# Design review: a nanobody against a bacterial phospholipase D-like protein

## The starting design and how it sat

The starting design was a nanobody (VHH) modelled against a bacterial phospholipase D-like domain-containing protein, of which the sequence below may be a single domain.

Target: MSTNFFTNEKDHTLLEKIEGVFKYKQVHFFDALVGYFRASGYFKIHKFIQQTPHIRILVGINVDKLTYQANQQGLLFNPNAEQSQEEFFNEIKNIQEDQCDKEVEDGMCQFIEDIMFGRIIMRIHPKQNIHAKIYIFREEVYHPHGYGSVITGSSNLTEAGLENNFEFNVELRYDDNIKFATETFEKL

Starting nanobody: EVQLVESGGGLVQPGGSLRLSCAASGFTFSDYTMSWVRQAPGKGLEWIGRIGRYGATEYNPSLESLVTISRDNSKNTLYLQMNSLRAEDTATYYCARNKKGSRDPTTNFDYWGQGTTVTVSS

A model of the two together, with the target as the first chain:
């Protein structure tokens, strides 16, 4: 008997589940609520979301150092700070010595650009004490059965949470689950 | 020395599709956000959308479902794909380079191409 739970064990990682959702649905809205955000985790999924026009990321606790530095320059929560964007791009180029991961650098610049262009909206919750992990995928137009999906459980948006750690997650596809998750996300 | 040269315009029937190209030279293409703008006969300029250095796009909401902007930095070329074309899409289409550091994508261009004309007619 199959189950909707998965644990990141081989062939059943969160990364593979997310890839499957984007492969088999026309995801128009992607919302993620996580406790912790890491740029390296985001970059594992960014190729799947290239055609998704509306992305929202809510972080309940904290972010990694590179993401924190972009936030300090006003790039994440004040997308109109255009001069800071150029300084950040130039600093990223200067960090490209032996200890800079080029994939992370390119992905971070693309992430910042998506925020500045409005495709991604990112917030840190003001209380910074939200531990929920919810990933919501919706098509543009409601239809019964197959409209979307919700994944929830233990996995943060990090490389470890997507594919390396033992985790405990569930995928729910019933319309009432999607509606409840979406309404809960929007209240935050 | 900055040059932007559009091509791919022509006559197309309603409901058809067309892909425009813009060849860029005289500057480091990959460092700039690029835009498409159009002007229907006797009308003002209408911003279509833009594409950033890393591929992010933003579109005029009235056109978002009809157009796709892409770029190939290795060929210094900007593209506009248009689908489900209508008579009101008849216009001269321009490639434009956005000034660095500007917040307004609809008014912030420092170089323009000569344009390519698209006519949508039965």
């Amino acid at each position: 008997m199959s189950t909707n739970f998965f644990t990141n064990e081989k062939d059943h990682t969160l990364l593979e589940k997310i890839e499957g959702v984007f492969k088999y649905k026309q995801v128009h809205f992607f919302d993620a609520l996580v406790g912790y955000f890491r740029a390296s985790g985001y970059f594992k999924i960014h190729k799947f979301i290239q055609q998704t026009p509306h992305i929202r990321i809510l972080v309940g606790i904290n972010v990694d150092k590179l993401t924190y530095q972009a936030n300090q320059q006003g790039l994440l929560f004040n997308p109109n700070a255009e001069q800071s964007q150029e300084e950040f791009f130039n600093e990223i180029k200067n960090i490209q010595e032996d200890q800079c991961d080029k994939e992370v650098e390119d992905g971070m610049c693309q992430f910042i650009e998506d925020i500045m262009f409005g495709r991604i909206i990112m917030r840190i919750h003001p209380k910074q004490n939200i531990h929920a992990k919810i990933y919501i995928f919706r098509e543009e137009v409601y239809h019964p059965h197959g409209y979307g999906s919700v994944i929830t459980g233990s996995s943060n948006l990090t490389e470890a949470g997507l594919e390396n750690n033992f985790e405990f997650n569930v995928e729910l596809r019933y319309d009432d689950n999607i509606k409840f998750a979406t309404e809960t996300f929007e209240k935050l | 020395e900055v040059q932007l040269v559009e091509s791919g315009g022509g006559l197309v029937q309603p409901g058809g599709s067309l892909r425009l190209s813009c060849a860029a030279s005289g500057f480091t293409f990959s460092d700039y956000t690029m835009s498409w703008v159009r002007q229907a006969p006797g009308k003002g300029l209408e911003w279509i959308g833009r594409i950033g250095r890393y591929g992010a796009t933003e579109y005029n909401p009235s056109l978002e479902s009809l157009v796709t902007i892409s770029r190939d930095n290795s060929k210094n070329t900007l593209y506009l794909q248009m689908n489900s074309l209508r008579a009101e899409d008849t216009a001269t289409y321009y490639c434009a380079r956005n000034k660095k550091g500007s917040r307004d994508p609809t008014t912030n261009f420092d170089y323009w191409g000569q344009g390519t004309t698209v006519t949508v007619s039965s």

Nothing here was measured: the structures were predicted, and every verdict on binding was inferred from them. Numbering runs sequentially along each chain and follows no antibody scheme.

The nanobody rested its CDR2 loop on a helical stretch of the target. The backbone of binder residues Arg53, Tyr54, Gly55 and Ala56 hydrogen-bonded to target Glu113. Tyr54 also lay against target Cys109, Gln110 and Glu113, Ala56 against Glu113 and Phe117, and binder Arg50 against Phe117. In CDR3, the backbone of Arg103 hydrogen-bonded to target Glu82.

## CDR2 around target Glu113

The first variant put glutamine in place of binder Gly52, which had only grazed target Glu113 and Phe117. It scored far below the starting design. The nanobody could no longer be placed reliably, possibly because the loop lay too close to the helix to admit a side chain there.

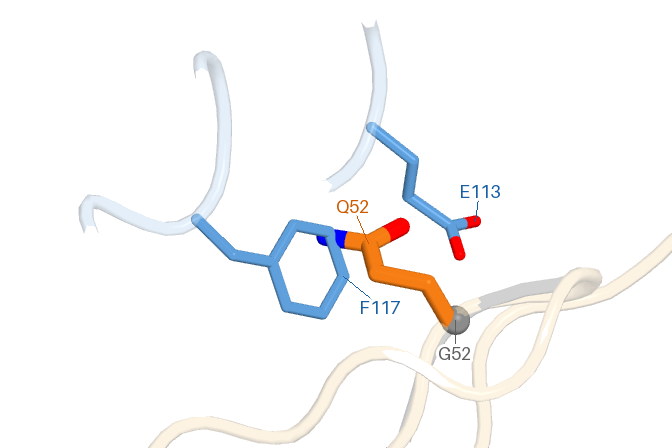
Glutamine in place of Gly52, overlaid on the earlier pose, with the old residue gray, the new one orange, and target Glu113 and Phe117 blue. Each close-up shows one of several predicted models, with close polar atoms joined by dashes; the discussion ignores those that don't recur across predictions.

Next came methionine in place of binder Thr33, lysine in place of Arg53 and asparagine in place of Asp104. Thr33, in CDR1, had brushed target Phe117, the Arg53 backbone had bonded to Glu113, and Asp104 in CDR3 had lacked a steady partner. The combination was computed to be strongly unfavorable. It gave no dependable structure from which to assign blame.

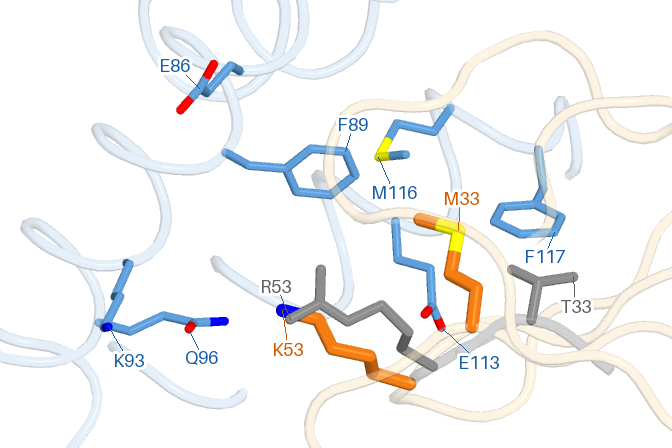
Lysine in place of Arg53 and methionine in place of Thr33, with target residues including Glu113, Met116 and Phe117.

Valine in place of binder Tyr54 exchanged the ring that covered target Cys109, Gln110 and Glu113. This substitution was predicted to weaken binding greatly. The nanobody's position became uncertain, which suggests that a short, branched side chain could not span the surface the ring had covered.

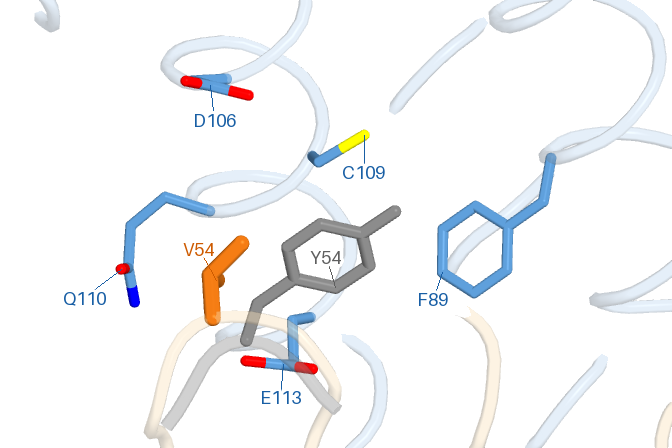
Valine in place of Tyr54, with target residues including Cys109, Gln110 and Glu113.

Another variant carried asparagine in place of binder Gly52, glutamine in place of Tyr54 and lysine in place of Arg103. The first two sites lay beside target Glu113, and the third had bonded to Glu82. Together they were predicted to destabilize the complex severely. No clear binding mode emerged. Crowding at position 52 or loss of the ring at 54 could each have been enough.

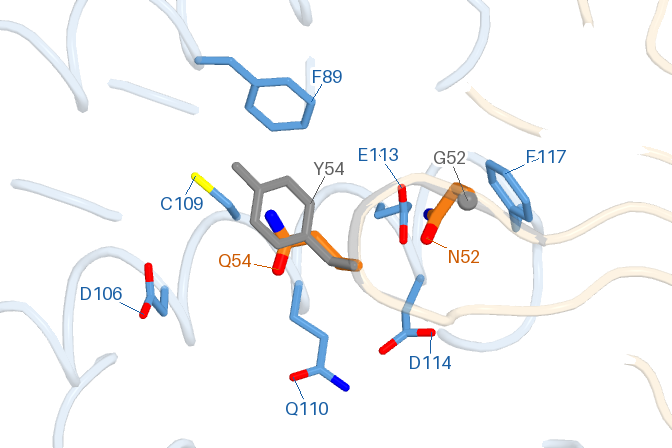
Glutamine in place of Tyr54 and asparagine in place of Gly52, overlaid on the earlier pose near target Cys109, Gln110, Glu113 and Phe117.

Serine in place of binder Gly55 added a side chain where the backbone bonded to target Glu113. It was predicted to be harmless, scoring about level with the starting design. The bond persisted, so this position apparently had room for a small side chain. The substitution was not carried forward.

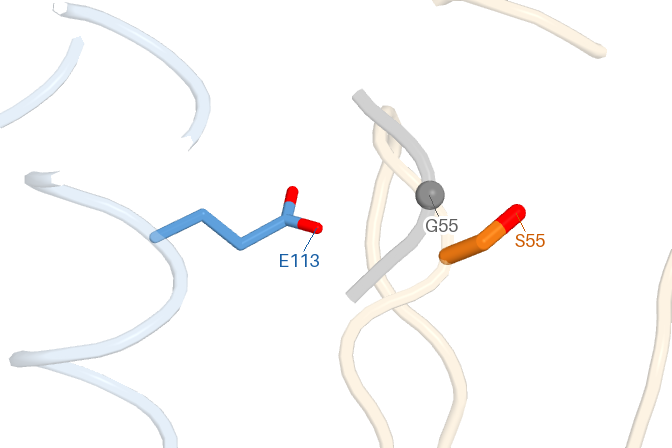
Serine in place of Gly55, beside target Glu113.

Leucine in place of binder Ile51 reshaped a residue in faint contact with target Phe117. Predicted binding was essentially unchanged. Leucine touched Phe117 just as lightly. Elsewhere, binder Glu64 gained a hydrogen bond to target His54 but approached the like-charged target Glu140, and these effects may have offset each other. The starting sequence remained the best design so far.

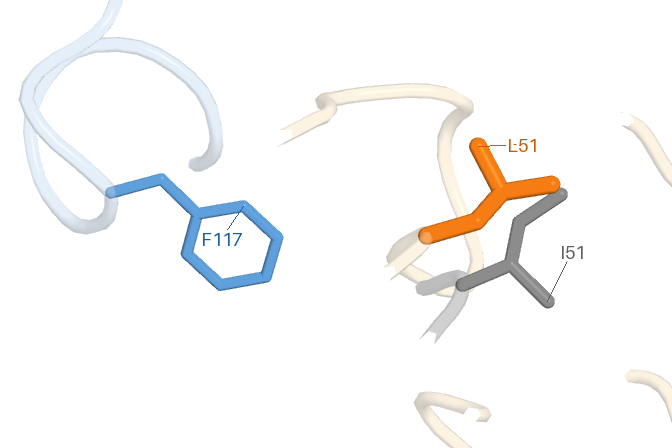
Leucine in place of Ile51, near target Phe117.

## CDR3 and the neighboring Tyr54 site

Phenylalanine in place of binder Arg103 exchanged a charged residue, whose backbone had bonded to target Glu82, for an aromatic one. This was predicted to strengthen binding greatly, and the variant became the best design so far.

The nanobody shifted, and Phe103 settled against target Ile95, Glu97, Cys100, Ile112, Glu113 and Met116. The isoleucines, cysteine and methionine offered a nonpolar surface that probably suited a ring much better than a charge, giving CDR3 an anchor beside that of CDR2. Binder Thr33 also gained a hydrogen bond to target Glu97, and binder Arg53 bonded to that residue's backbone. One possible cost was that binder Asp31 now lay near another negative charge, target Asp101.

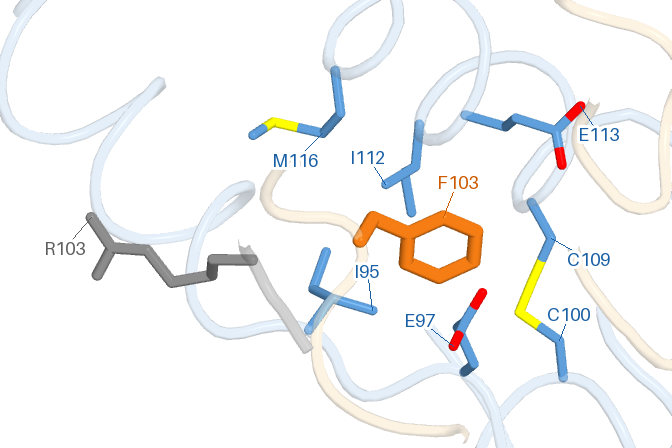
Phenylalanine in place of Arg103, with the old binder overlaid on the new pose near target Ile95, Glu97, Cys100, Ile112, Glu113 and Met116.

With Phe103 retained, methionine went in place of binder Tyr54, whose ring still rested on target Cys109, Gln110 and Glu113. The variant scored far below the best design so far and had no well-defined placement. Since valine had also fared poorly, hydrophobicity alone seemed insufficient. The site may need tyrosine's flat ring or its hydroxyl.

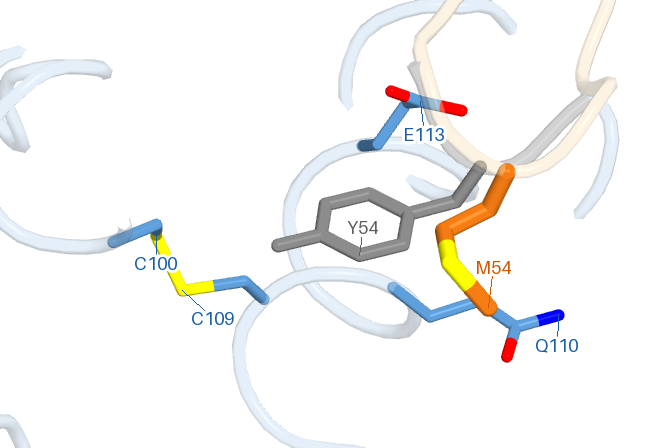
Methionine in place of Tyr54, overlaid on the earlier pose with target Cys100, Cys109, Gln110 and Glu113.

The binder's CDR3 then received proline in place of Gly101, arginine in place of Ser102 and asparagine in place of Phe103. Gly101 had bonded backbone to backbone with target Glu97, the Ser102 backbone had bonded to Gln96, and Phe103 had covered the nonpolar patch. The set was predicted to be very harmful.

The pose moved, and none of the new residues held a steady contact. Binder Thr33 and Arg53 lost their bonds to target Glu97, and binder Lys100 lost a salt bridge to target Asp101. Removing the ring was a likely cause, though proline, which restricts the backbone and lacks an amide hydrogen, may have contributed.

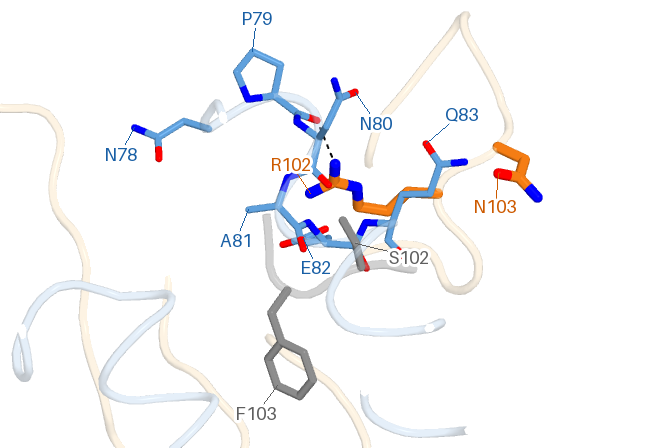
Asparagine in place of Phe103 and arginine in place of Ser102, with the old binder overlaid on the new pose near target Asn78 through Gln83.

The following variant had leucine in place of binder Phe29, threonine in place of Ser102 and serine in place of Asp104. Phe29 in CDR1 had made no lasting contact, Ser102 had bonded to target Gln96, and Asp104 had leaned on Met116. The substitutions were computed to be favorable, and all three were carried forward.

Leu29 likewise made no lasting contact, Thr102 lay against target Asn94, and Ser104 only skimmed Lys93 and Met116. Binder Asp31 was no longer close to target Asp101. Relief of that repulsion, the added methyl group of threonine or the removal of a charge beside methionine might have helped, but no substitution was tested alone.

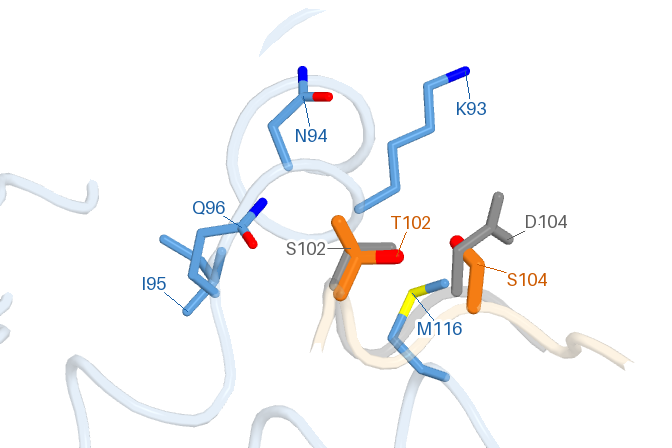
Threonine in place of Ser102 and serine in place of Asp104, with target Lys93 through Gln96 and Met116.

## Around target Phe117

Asparagine in place of binder Arg50 shortened a CDR2 side chain that had lain against target Phe117. The substitution was predicted to destabilize the complex greatly, and it left no trustworthy bound arrangement. Arginine can lay its long chain and flat guanidinium group against an aromatic ring, and asparagine probably lacked the reach.

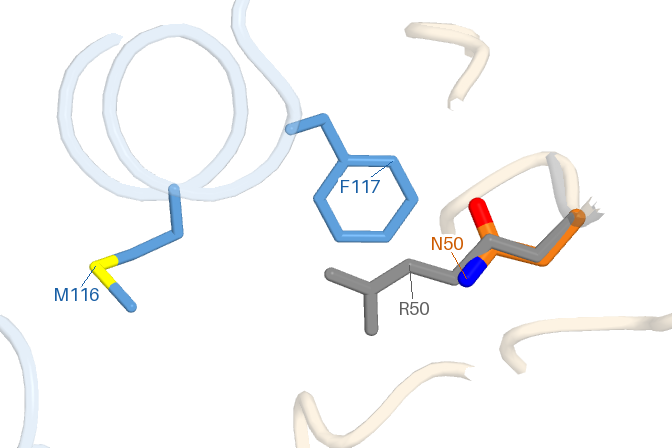
Asparagine in place of Arg50, overlaid on the earlier pose with target Met116 and Phe117.

Lysine in place of binder Arg50 was combined with asparagine in place of Glu58 and phenylalanine in place of Ser104. Arg50 and Glu58 had both pressed on target Phe117, while Ser104 had lightly touched Lys93 and Met116. This variant scored far below the best design so far. Its contacts could not be resolved. Thinner coverage of Phe117 was plausible, but so was crowding by the new ring.

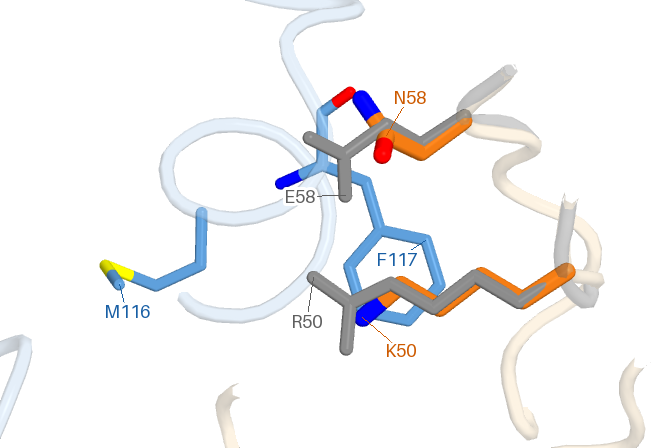
Asparagine in place of Glu58 and lysine in place of Arg50, overlaid on the earlier pose with target Met116 and Phe117.

Histidine in place of binder Gly52 introduced a ring where glycine had just reached target Glu113 and Phe117. A large loss of binding strength was predicted, with no settled pose. As with glutamine and asparagine at this position, lack of space was the simplest explanation, although the loop might also need a backbone shape that glycine adopts most easily.

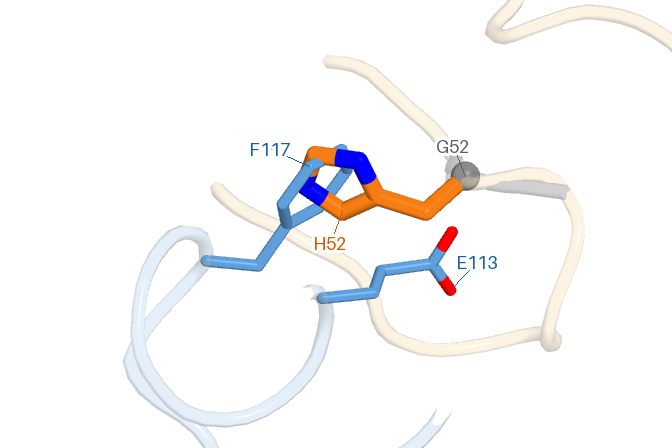
Histidine in place of Gly52, overlaid on the earlier pose with target Glu113 and Phe117.

## The acidic surface and the adjoining loop

A further variant put histidine in place of binder Arg53, glutamate in place of Tyr54 and arginine in place of Lys99. Arg53 had formed a salt bridge with target Asp101 alongside its bonds to Glu97 and Glu113. Tyr54 had covered its usual site, and Lys99 had grazed Glu97. The result was computed to be highly unfavorable. No reliable complex was obtained. Removing a positive charge and adding a negative one probably suited this acidic surface poorly, and the tyrosine ring was gone as well.

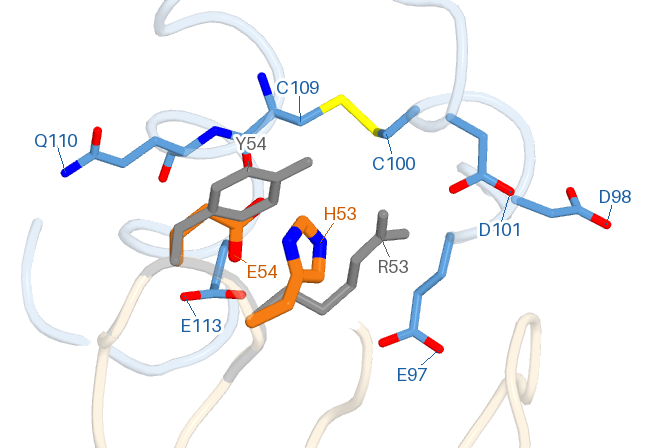
Histidine in place of Arg53 and glutamate in place of Tyr54, overlaid on the earlier pose near target Glu97, Asp98, Asp101 and Glu113.

Arginine in place of binder Thr33 came with arginine in place of Tyr54 and serine in place of Ala56. Thr33 had bonded to target Glu97 and touched Phe117, Tyr54 had rested on Cys109, Gln110 and Glu113, and Ala56 had met Glu113 and Phe117. These substitutions were predicted to weaken binding sharply, and the nanobody's placement was unclear. Any attraction from the added positive charges apparently could not make up for a disturbed fit.

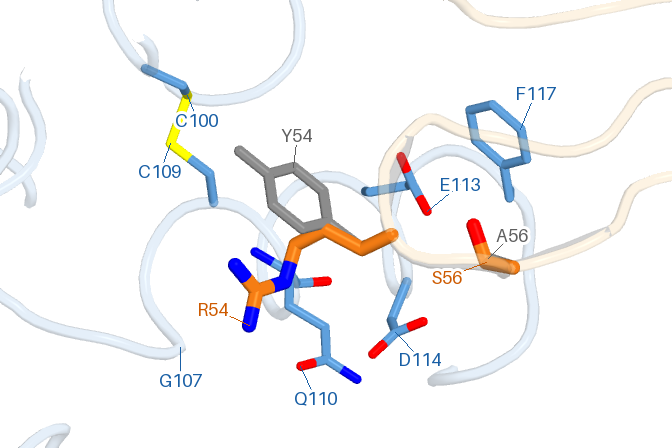
Arginine in place of Tyr54 and serine in place of Ala56, overlaid on the earlier pose near target Cys109, Gln110, Glu113, Asp114 and Phe117.

In the binder's CDR3, serine went in place of Thr102, tyrosine in place of Phe103 and aspartate in place of Ser104. Thr102 had touched target Asn94, Phe103 had occupied the nonpolar patch, and Ser104 had brushed Lys93 and Met116. The variant scored far below the best design so far.

Tyr103 only grazed target Ile95 and Gln96, its two neighbors had no steady contacts, and binder Gly101 lost its bonds to target Glu97. Ser102 and Asp104 had earlier been compatible with a seated Phe103, so suspicion fell on tyrosine, whose hydroxyl may have been hard to bury. That substitution was not isolated, however.

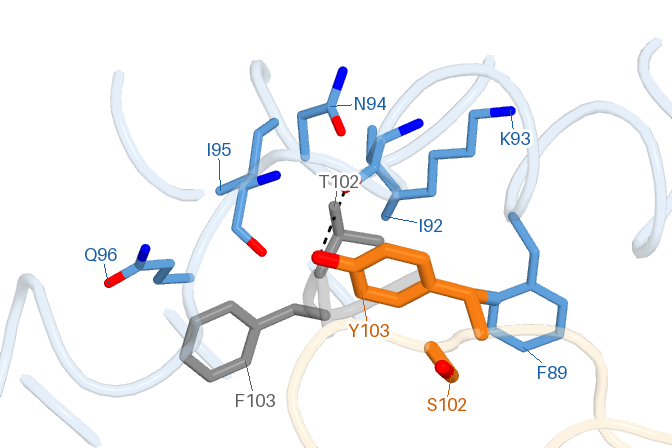
Tyrosine in place of Phe103 and serine in place of Thr102, with the old binder overlaid on the new pose near target Phe89 and Ile92 through Gln96.

## The whole interface

The best design overall had leucine in place of Phe29, threonine in place of Ser102, phenylalanine in place of Arg103 and serine in place of Asp104. It scored far above the starting design, although its interface was predicted with only moderate confidence.

Final nanobody: EVQLVESGGGLVQPGGSLRLSCAASGFTLSDYTMSWVRQAPGKGLEWIGRIGRYGATEYNPSLESLVTISRDNSKNTLYLQMNSLRAEDTATYYCARNKKGTFSPTTNFDYWGQGTTVTVSS

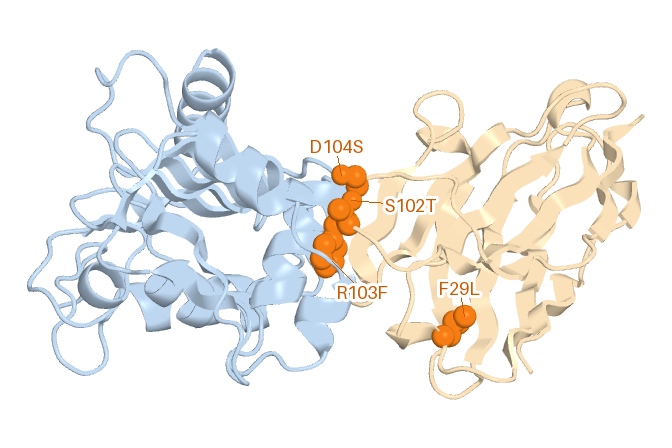
The final complex, with the target pale blue, the binder pale orange and the side chains that differ from the start shown as orange spheres.

The predictions favored a binder with two anchors. One was phenylalanine at binder position 103, seated against target Ile95, Cys100, Ile112 and Met116. The other was CDR2, with its backbone bonded to target Glu113, glycine at 52, tyrosine at 54 and a long arginine at 50 against target Phe117. Around these, binder Thr33 and Gly101 bonded to target Glu97, and binder Arg53 and Lys100 supplied positive partners for target Asp101. Threonine at 102 and serine at 104 were favored only as a group with leucine at 29.

The predictions tolerated leucine at binder position 51 and serine at 55. They argued against enlarging Gly52, replacing Tyr54 or shortening Arg50. Less directly, they also disfavored polar or charged groups at position 103 and added negative charge facing the target's acidic surface.